# Side-chain preferences of a minibinder against a DUF3135 domain protein

A phenylalanine projects from a helix of the target, a bacterial DUF3135 domain-containing protein. It belongs to a largely helical binding site in which leucines and valines mix with charged residues. The binder is a 74-residue miniprotein. All structures and binding outcomes described here are computational predictions, and none has been measured.

Target sequence: MANASSAVTDAGCSCASSRSATQFTPFEWVQGERLPPSLQSHAAFLNEARDVVQGAQTLVQLLEWDEDRRDAASSDAGAAPLFDACQRSSLQRFLAVSLGLLHARIEAQCEALTE

Starting binder sequence: SEEEVAEMRELVEAYERLTGSDKFAGVGDFFSFLSALADGDDPNVTPELKEKIRRLMAVFLRFARRQVRLAEAQ

Predicted complex (target, then binder):
Amino acid sequence: MANASSAVTDAGCSCASSRSATQFTPFEWVQGERLPPSLQSHAAFLNEARDVVQGAQTLVQLLEWDEDRRDAASSDAGAAPLFDACQRSSLQRFLAVSLGLLHARIEAQCEALTE
Amino acid sequence: SEEEVAEMRELVEAYERLTGSDKFAGVGDFFSFLSALADGDDPNVTPELKEKIRRLMAVFLRFARRQVRLAEAQ
Repeated sequence: MANASSAVTDAGCSCASSRSATQFTPFEWVQGERLPPSLQSHAAFLNEARDVVQGAQTLVQLLEWDEDRRDAASSDAGAAPLFDACQRSSLQRFLAVSLGLLHARIEAQCEALTE
Repeated sequence: SEEEVAEMRELVEAYERLTGSDKFAGVGDFFSFLSALADGDDPNVTPELKEKIRRLMAVFLRFARRQVRLAEAQ
């Protein structure tokens, strides 16, 4: 197993980049500073995958919340759903597109590992 | 926030201009709606849900920036 290094490297990002790390930090929650160059591309993939999975989970939760509000609104109580039909369709489409892009990247990673 | 919404609208327009694709049409309007939920006073939107929406908006911005950068590299 080539991943014998511990997760201790995560704690190493404490102060070294104070000049440049004030606000904008694209895709750096998995620090690649101590990773071999070959593993740096894997770290970038993992960061992207975490974003898509976290986003997808939240989008599904919003859809569930919207269904609950829509059910309540049907009672004429004045409750308004979170989304109209177009917004809900757009949210579902964006979810499907995002998961499809992630799935394709996973397939590519699997193929690259095939000897 | 209004700054994030404005950025998303610019990114969606840039993506369409660079690729000719309208697959993300309407995402800017949807992003504006999400911002209103996260920043508003709707009693049915819990603080926990607001935080999830804010994280989602941050994720979407990173995703959109990446898609535009990839399109520019082509």

At the start, binder Phe24 and Phe60 both meet that phenylalanine, target Phe94. The binder's helix 3 supplies much of the remaining interface, while helix 2 reaches target Leu82, Phe83 and Leu91. Each step is made from, and compared with, the best variant so far, called the working design.

## Asp42Val + Asn44Met + Leu49Phe + Arg62Ala

The combination Asp42Val + Asn44Met + Leu49Phe + Arg62Ala is predicted to impair binding and is dropped. Loop residues Asp42 and Asn44 originally make little or no contact. On helix 3, Leu49 rests against target Trp65, while Arg62 meets target Trp29 and forms a salt bridge with target Asp51. Losing that charge pair may matter, but the variant cannot be placed reliably.

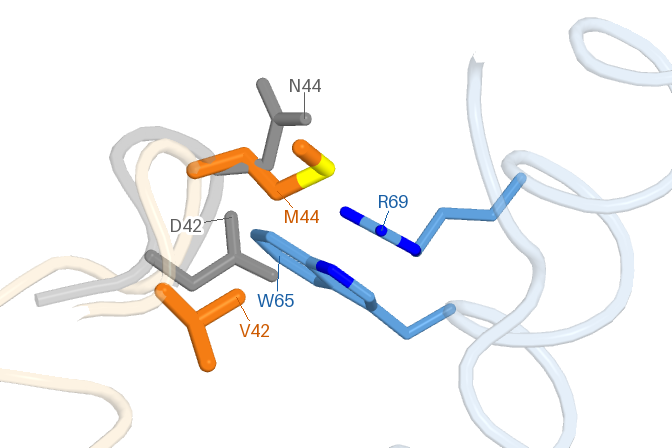
Asn44Met and Asp42Val are overlaid on the earlier pose near target Trp65 and Arg69, with old side chains gray, new ones orange and target residues blue. Only one of the repeated predictions is pictured each time, with dashes for its possible hydrogen bonds; some don't hold up in repeat predictions, and the text doesn't count them.

## Leu56Phe

Leu56Phe underperforms in silico, so leucine stays. This helix 3 residue fits against target Gly55, Thr58 and Leu59. A glycine leaves a shallow hollow on a helix, perhaps too small here for a rigid ring, although no dependable pose confirms this.

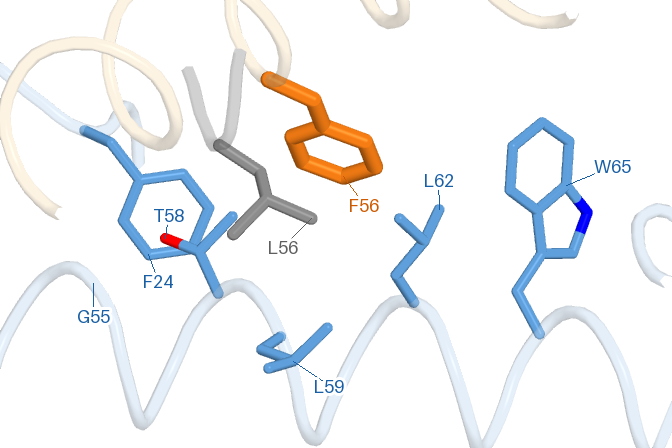
Leu56Phe is shown with target Gly55, Thr58, Leu59 and Leu62.

## Asn44Asp

Asn44Asp has a neutral predicted effect and is not adopted. The loop asparagine only brushes target Trp65 and Arg69, whereas aspartate forms a salt bridge with that arginine. The cost of stripping water from both charges may cancel their attraction.

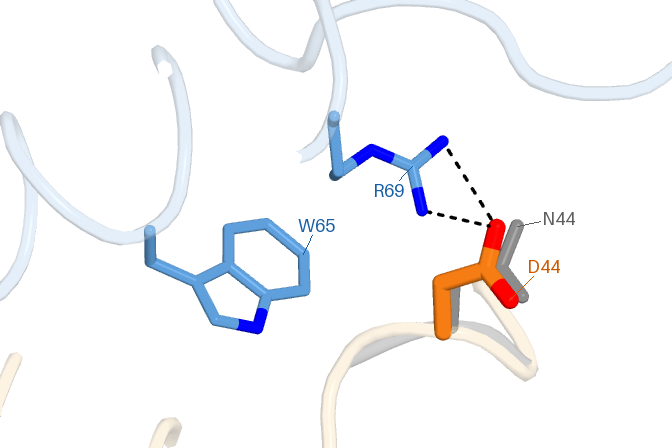
Asn44Asp appears beside target Trp65 and Arg69, with the old binder overlaid on the new pose.

## Leu56Phe + Phe60Leu + Arg62Glu + Arg66Lys

For Leu56Phe + Phe60Leu + Arg62Glu + Arg66Lys, the predicted effect is strongly negative, and the set is discarded. These helix 3 changes repeat the ring at position 56 and alter the partners of target Leu59 and Phe94 (Phe60), Asp51 (Arg62) and Glu48 (Arg66). Binder Glu62 could repel target Asp51, but the pose is uncertain and no single change can be blamed.

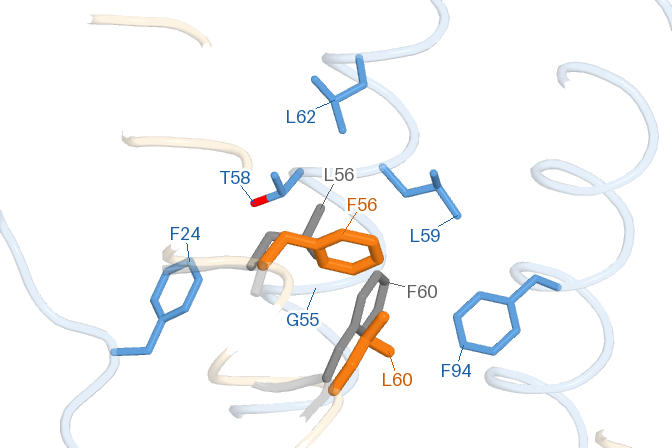
Leu56Phe and Phe60Leu are drawn with target Gly55, Thr58, Leu59 and Phe94.

## Leu49Ser

Leu49Ser leaves predicted binding about the same and is not retained. The small polar serine gives up leucine's contact with target Trp65 and only grazes target Leu62, suggesting that packing at this helix 3 position contributes little.

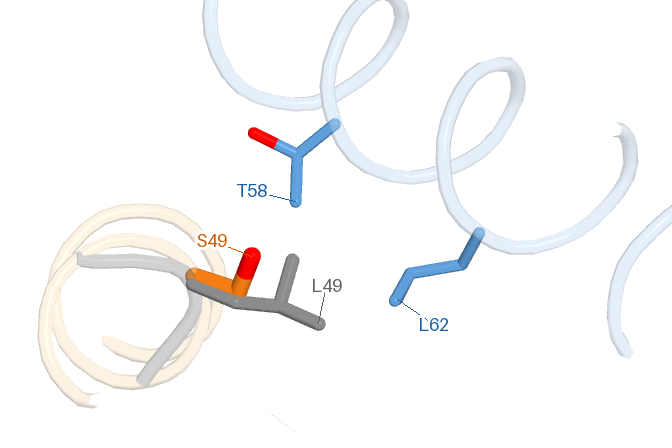
Leu49Ser is shown near target Thr58 and Leu62, with the old binder superimposed on the new pose.

## Lys23Asp + Phe30His + Lys52Leu + Val59Lys

Lys23Asp + Phe30His + Lys52Leu + Val59Lys underperforms in silico and is set aside. In the working design, loop residue Lys23 touches target Val97 and makes a backbone hydrogen bond to target Arg93, and Phe30 on helix 2 meets target Leu91. On helix 3, Lys52 hydrogen-bonds to target Gln61 and Val59 lies against target Asp51. Charge or polarity shifts at every site, and without a reliable pose the cause remains unresolved.

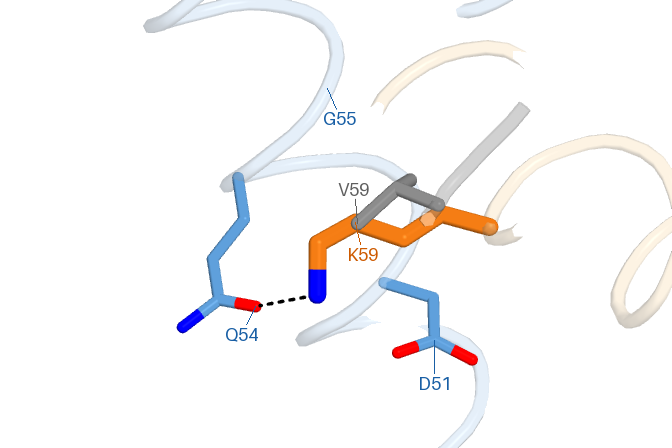
Val59Lys appears with target Asp51, Gln54 and Gly55.

## Arg55Lys

Arg55Lys makes no appreciable difference in silico, and arginine remains. The change preserves the positive charge, and neither side chain holds a consistent contact with the target from this part of helix 3.

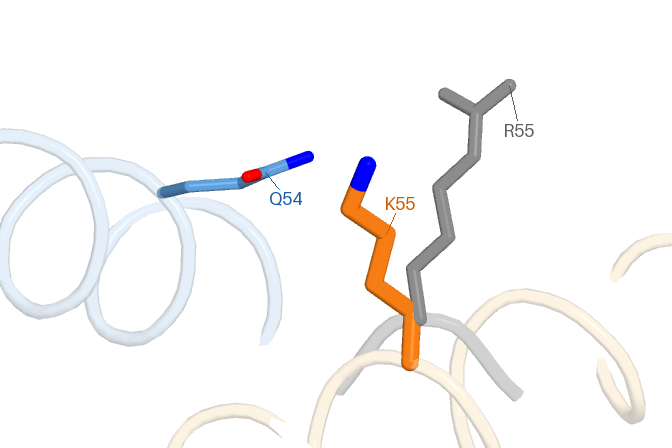
Arg55Lys is drawn near target Gln54.

## Phe60Met

Phe60Met is predicted to improve binding and enters the working design. On helix 3, phenylalanine contacts target Leu59 and Phe94, whereas methionine keeps only Phe94. The contacts alone do not explain the gain, but a flexible hydrophobic chain may settle against the target ring with less strain.

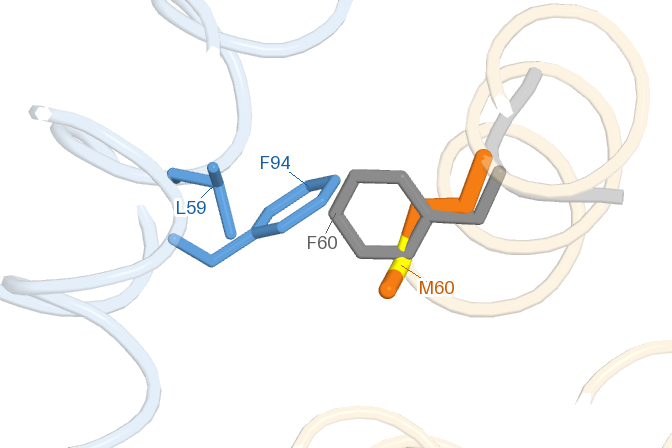
Phe60Met is shown with target Leu59 and Phe94.

## Phe24Ile

Phe24Ile is predicted to impair binding severely and is rejected. The binder's loop phenylalanine covers target Phe94, Val97 and Leu101, while isoleucine scarcely reaches Val97. Elsewhere, binder Arg62 loses contact with target Phe27, and binder Arg66 approaches the like charge of target Arg105. Isoleucine branches close to the backbone, which may disturb the loop and shift the wider interface.

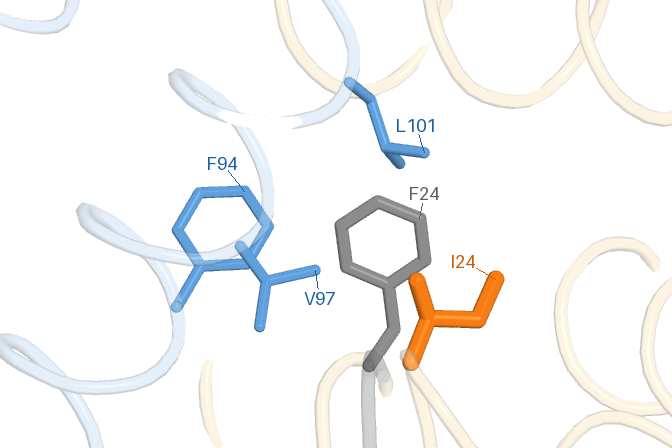
Phe24Ile appears with target Phe94, Val97 and Leu101.

## Val59Phe

Val59Phe has a strongly positive predicted effect and is carried forward. Valine on helix 3 touches the polar target residues Asp51 and Gln54, whereas phenylalanine spans target Asp51, Val52, Gly55 and Phe94. The ring plausibly fills the space over the glycine and buries hydrophobic surface beyond valine's reach. Binder Lys23 also gains target Leu101, binder Phe30 gains target Gln87, and binder Leu56 trades target Thr58 for Leu62.

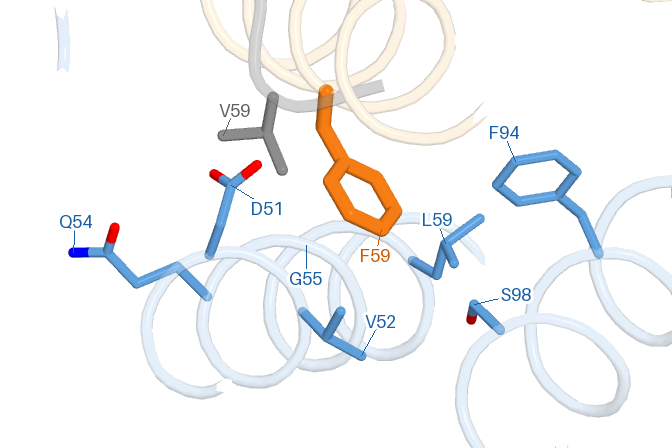
Val59Phe is drawn among target Asp51, Val52, Gln54, Gly55 and Phe94.

## Leu49Val

Leu49Val performs on a par with the working design in silico and is not taken up at this step. The shorter side chain still meets target Trp65, which may explain the tolerance, and binder Lys52 gains a contact with target Leu62.

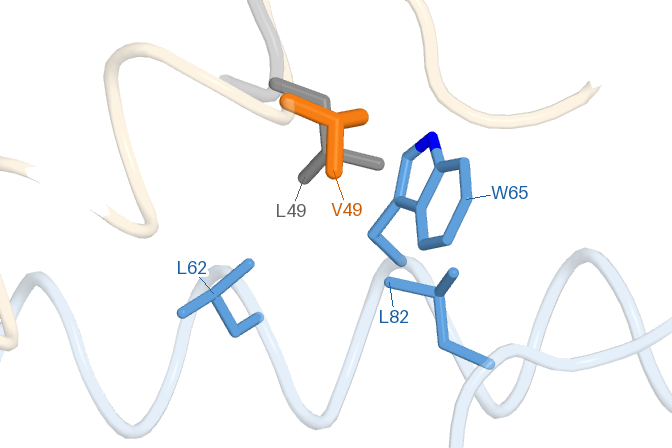
Leu49Val is shown with target Leu62, Trp65 and Leu82.

## Phe30Val

The predicted effect of Phe30Val is neutral, so the working design stands. Both side chains contact target Gln87, Ser90 and Leu91 from helix 2, and this partly polar patch appears not to need a ring. Binder Leu34 gains target Phe83, while binder Leu56 loses target Leu62.

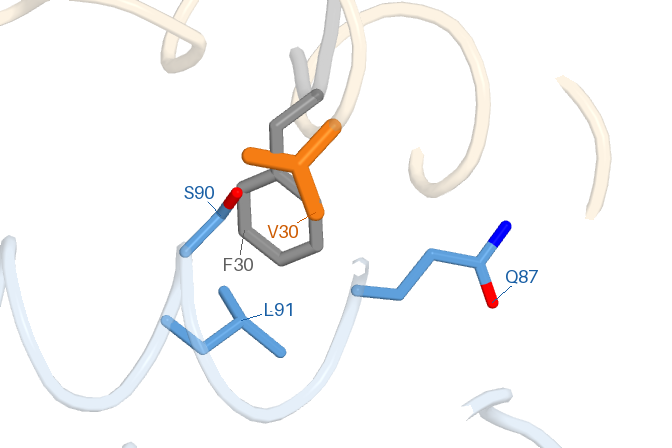
Phe30Val appears beside target Gln87, Ser90 and Leu91.

## Lys23Trp + Leu37Val + Arg62Trp + Arg66His

Lys23Trp + Leu37Val + Arg62Trp + Arg66His underperforms by a wide margin in silico and is dropped. Binder Trp23 exchanges packing against target Val97 and Leu101 for a backbone hydrogen bond to target Arg93, while binder Val37 retains target Leu82. On helix 3, Trp62 lies against target Glu48 and Val52 without the salt bridge to Asp51, and position 66 moves from target Glu48 to Leu101.

Binder Leu34 gains target Phe83, but binder Phe24, Phe63 and Leu70 lose target Val97, Val52 and Arg105, respectively. The missing charge pair and the disturbed packing may both contribute.

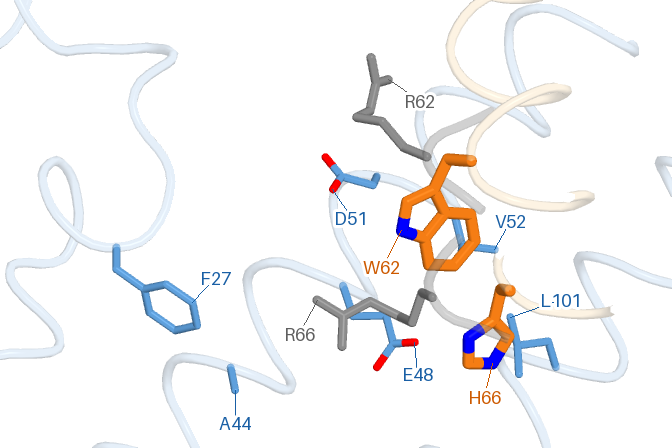
Arg62Trp and Arg66His are drawn with target Glu48, Asp51, Val52 and Leu101.

## Phe24Leu + Phe30Met + Phe59Met + Met60Arg

Phe24Leu + Phe30Met + Phe59Met + Met60Arg is predicted to impair binding greatly and is discarded. Binder Phe30 faces target Gln87, Ser90 and Leu91, while the other replaced residues all meet target Phe94. Removing rings and introducing a charge beside that hydrophobic residue is probably costly, but no trustworthy pose emerges and the effects cannot be separated.

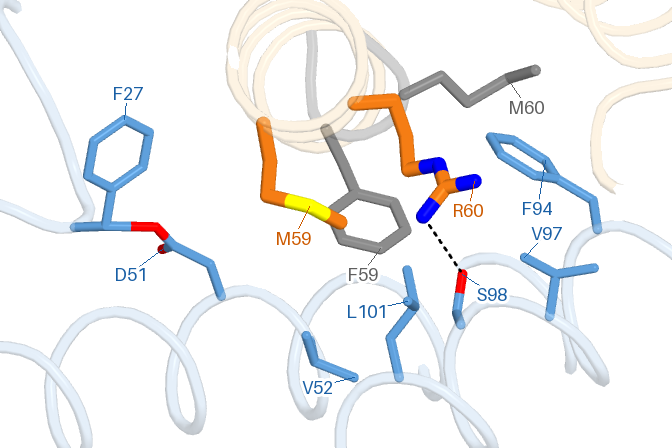
Phe59Met and Met60Arg are shown with target Asp51, Val52, Phe94 and Ser98.

## Phe24Leu

Phe24Leu alone leaves predicted binding essentially unchanged, and phenylalanine is kept. Leucine only skims target Phe94 and Val97, both of which the ring contacts. Reduced contact therefore seems insufficient to explain the isoleucine result. Side-chain shape may matter more, although Phe59, absent in that earlier step, could also cushion the loss.

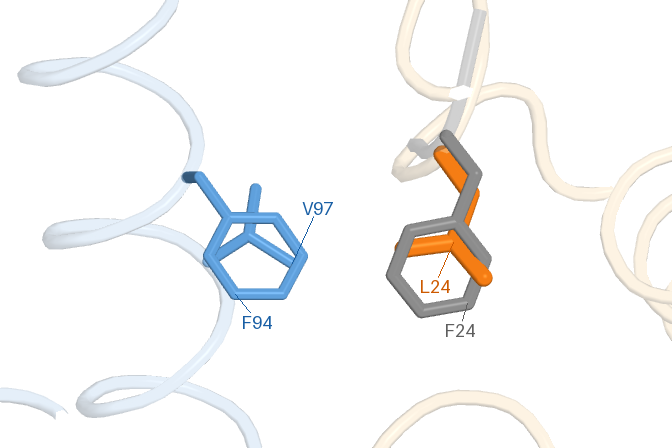
Phe24Leu appears with target Phe94 and Val97.

## Phe30Ala + Leu37Met + Leu49Val + Arg55Glu

Phe30Ala + Leu37Met + Leu49Val + Arg55Glu outperforms the working design in silico and replaces it. On helix 2, Ala30 keeps only a faint contact with target Ser90, while Met37 adds target Phe83 to the existing contact with Leu82. On helix 3, Val49 reaches target Leu82 as well as Trp65, and Glu55 brushes target Thr58. Binder Phe33 and Leu34 gain target Leu91 and Phe83, respectively, and binder Asn44 hydrogen-bonds to target Arg69, although binder Phe24 loses target Phe94.

A smaller residue at position 30 and a more flexible one at 37 may let helix 2 settle against the target's hydrophobic loop. The credit belongs to the set, since only Leu49Val is tested alone, with a neutral result.

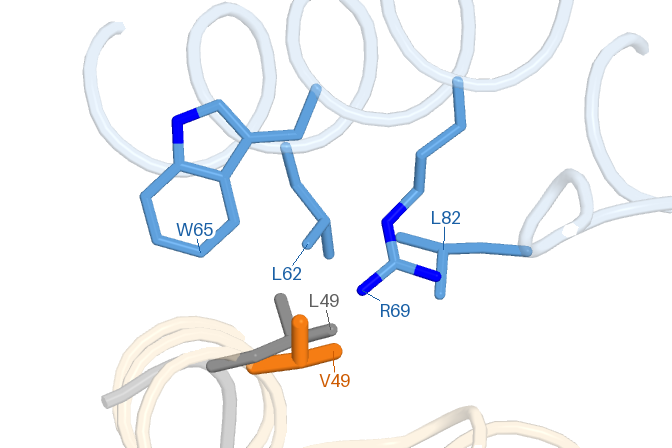
Leu49Val is drawn with target Leu62, Trp65, Arg69 and Leu82.

## Arg66Met

Arg66Met is neutral in silico and is not adopted. Both side chains lie against target Glu48 from helix 3, suggesting that a long chain serves here with or without a positive charge.

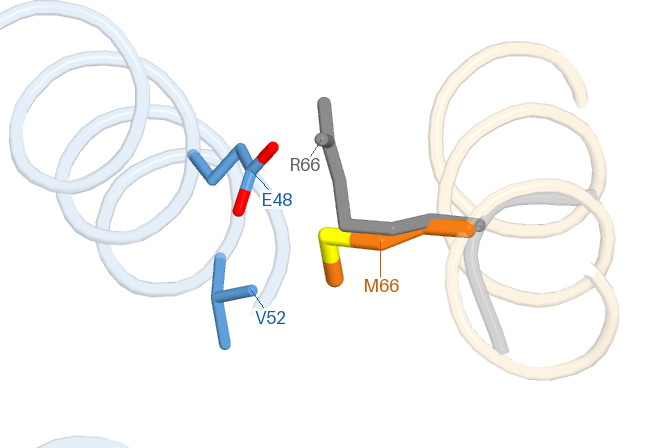
Arg66Met is shown beside target Glu48 and Val52.

## Leu70Phe

Leu70Phe has no clear predicted effect, and leucine stays. Near the end of helix 3, the ring keeps the contact with target Arg105 and adds target Glu48. These charged partners probably offer little hydrophobic surface to bury.

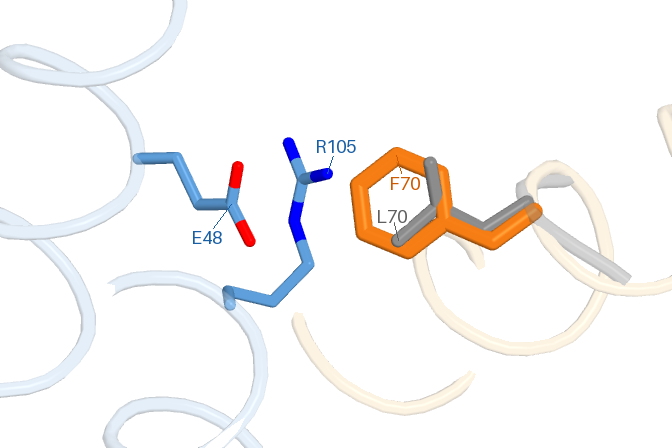
Leu70Phe appears with target Glu48 and Arg105.

## Phe30Ala + Leu37Met + Leu49Val + Arg55Glu + Val59Phe + Phe60Met

The best design overall carries these six changes and is predicted to bind far better than the starting design.

Final binder sequence: SEEEVAEMRELVEAYERLTGSDKFAGVGDAFSFLSAMADGDDPNVTPEVKEKIRELMAFMLRFARRQVRLAEAQ

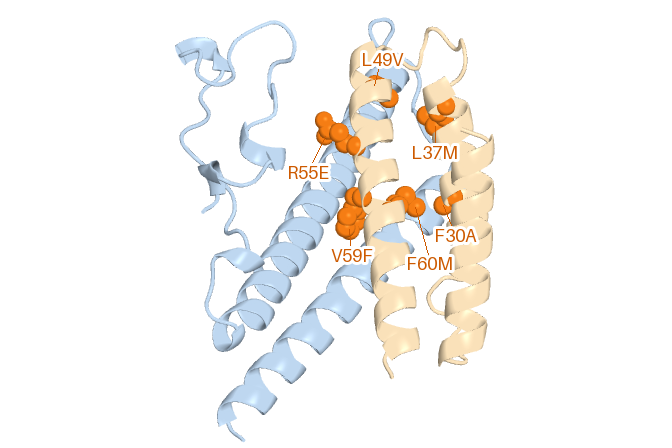
The final complex shows the target in pale blue and the binder in pale orange, with side chains that differ from the start as orange spheres.

The predictions favor a hydrophobic cluster around target Phe94, with an aromatic ring at binder position 59 and a flexible methionine at 60. Each is supported by a single change. Binder Val27 and Phe63 complete the modelled cluster but are untested. Nearby, leucine is preferred to phenylalanine at binder position 56, and position 24 accepts phenylalanine or leucine. A second hydrophobic patch joins binder Phe33, Leu34, Met37 and Val49 to the target loop bearing Leu82 and Phe83, an arrangement favored in combination with binder Ala30 and Glu55.

Among polar contacts, the predictions favor keeping binder Arg62 opposite target Asp51, although every variant that removes it also carries other changes. Binder positions 30, 44, 49, 55, 66 and 70 tolerate the single changes tried, and an added contact with a charged target residue does not by itself improve predicted binding. The predictions argue against isoleucine at binder position 24, a ring at 56 and, less certainly, charged side chains at 59 or 60.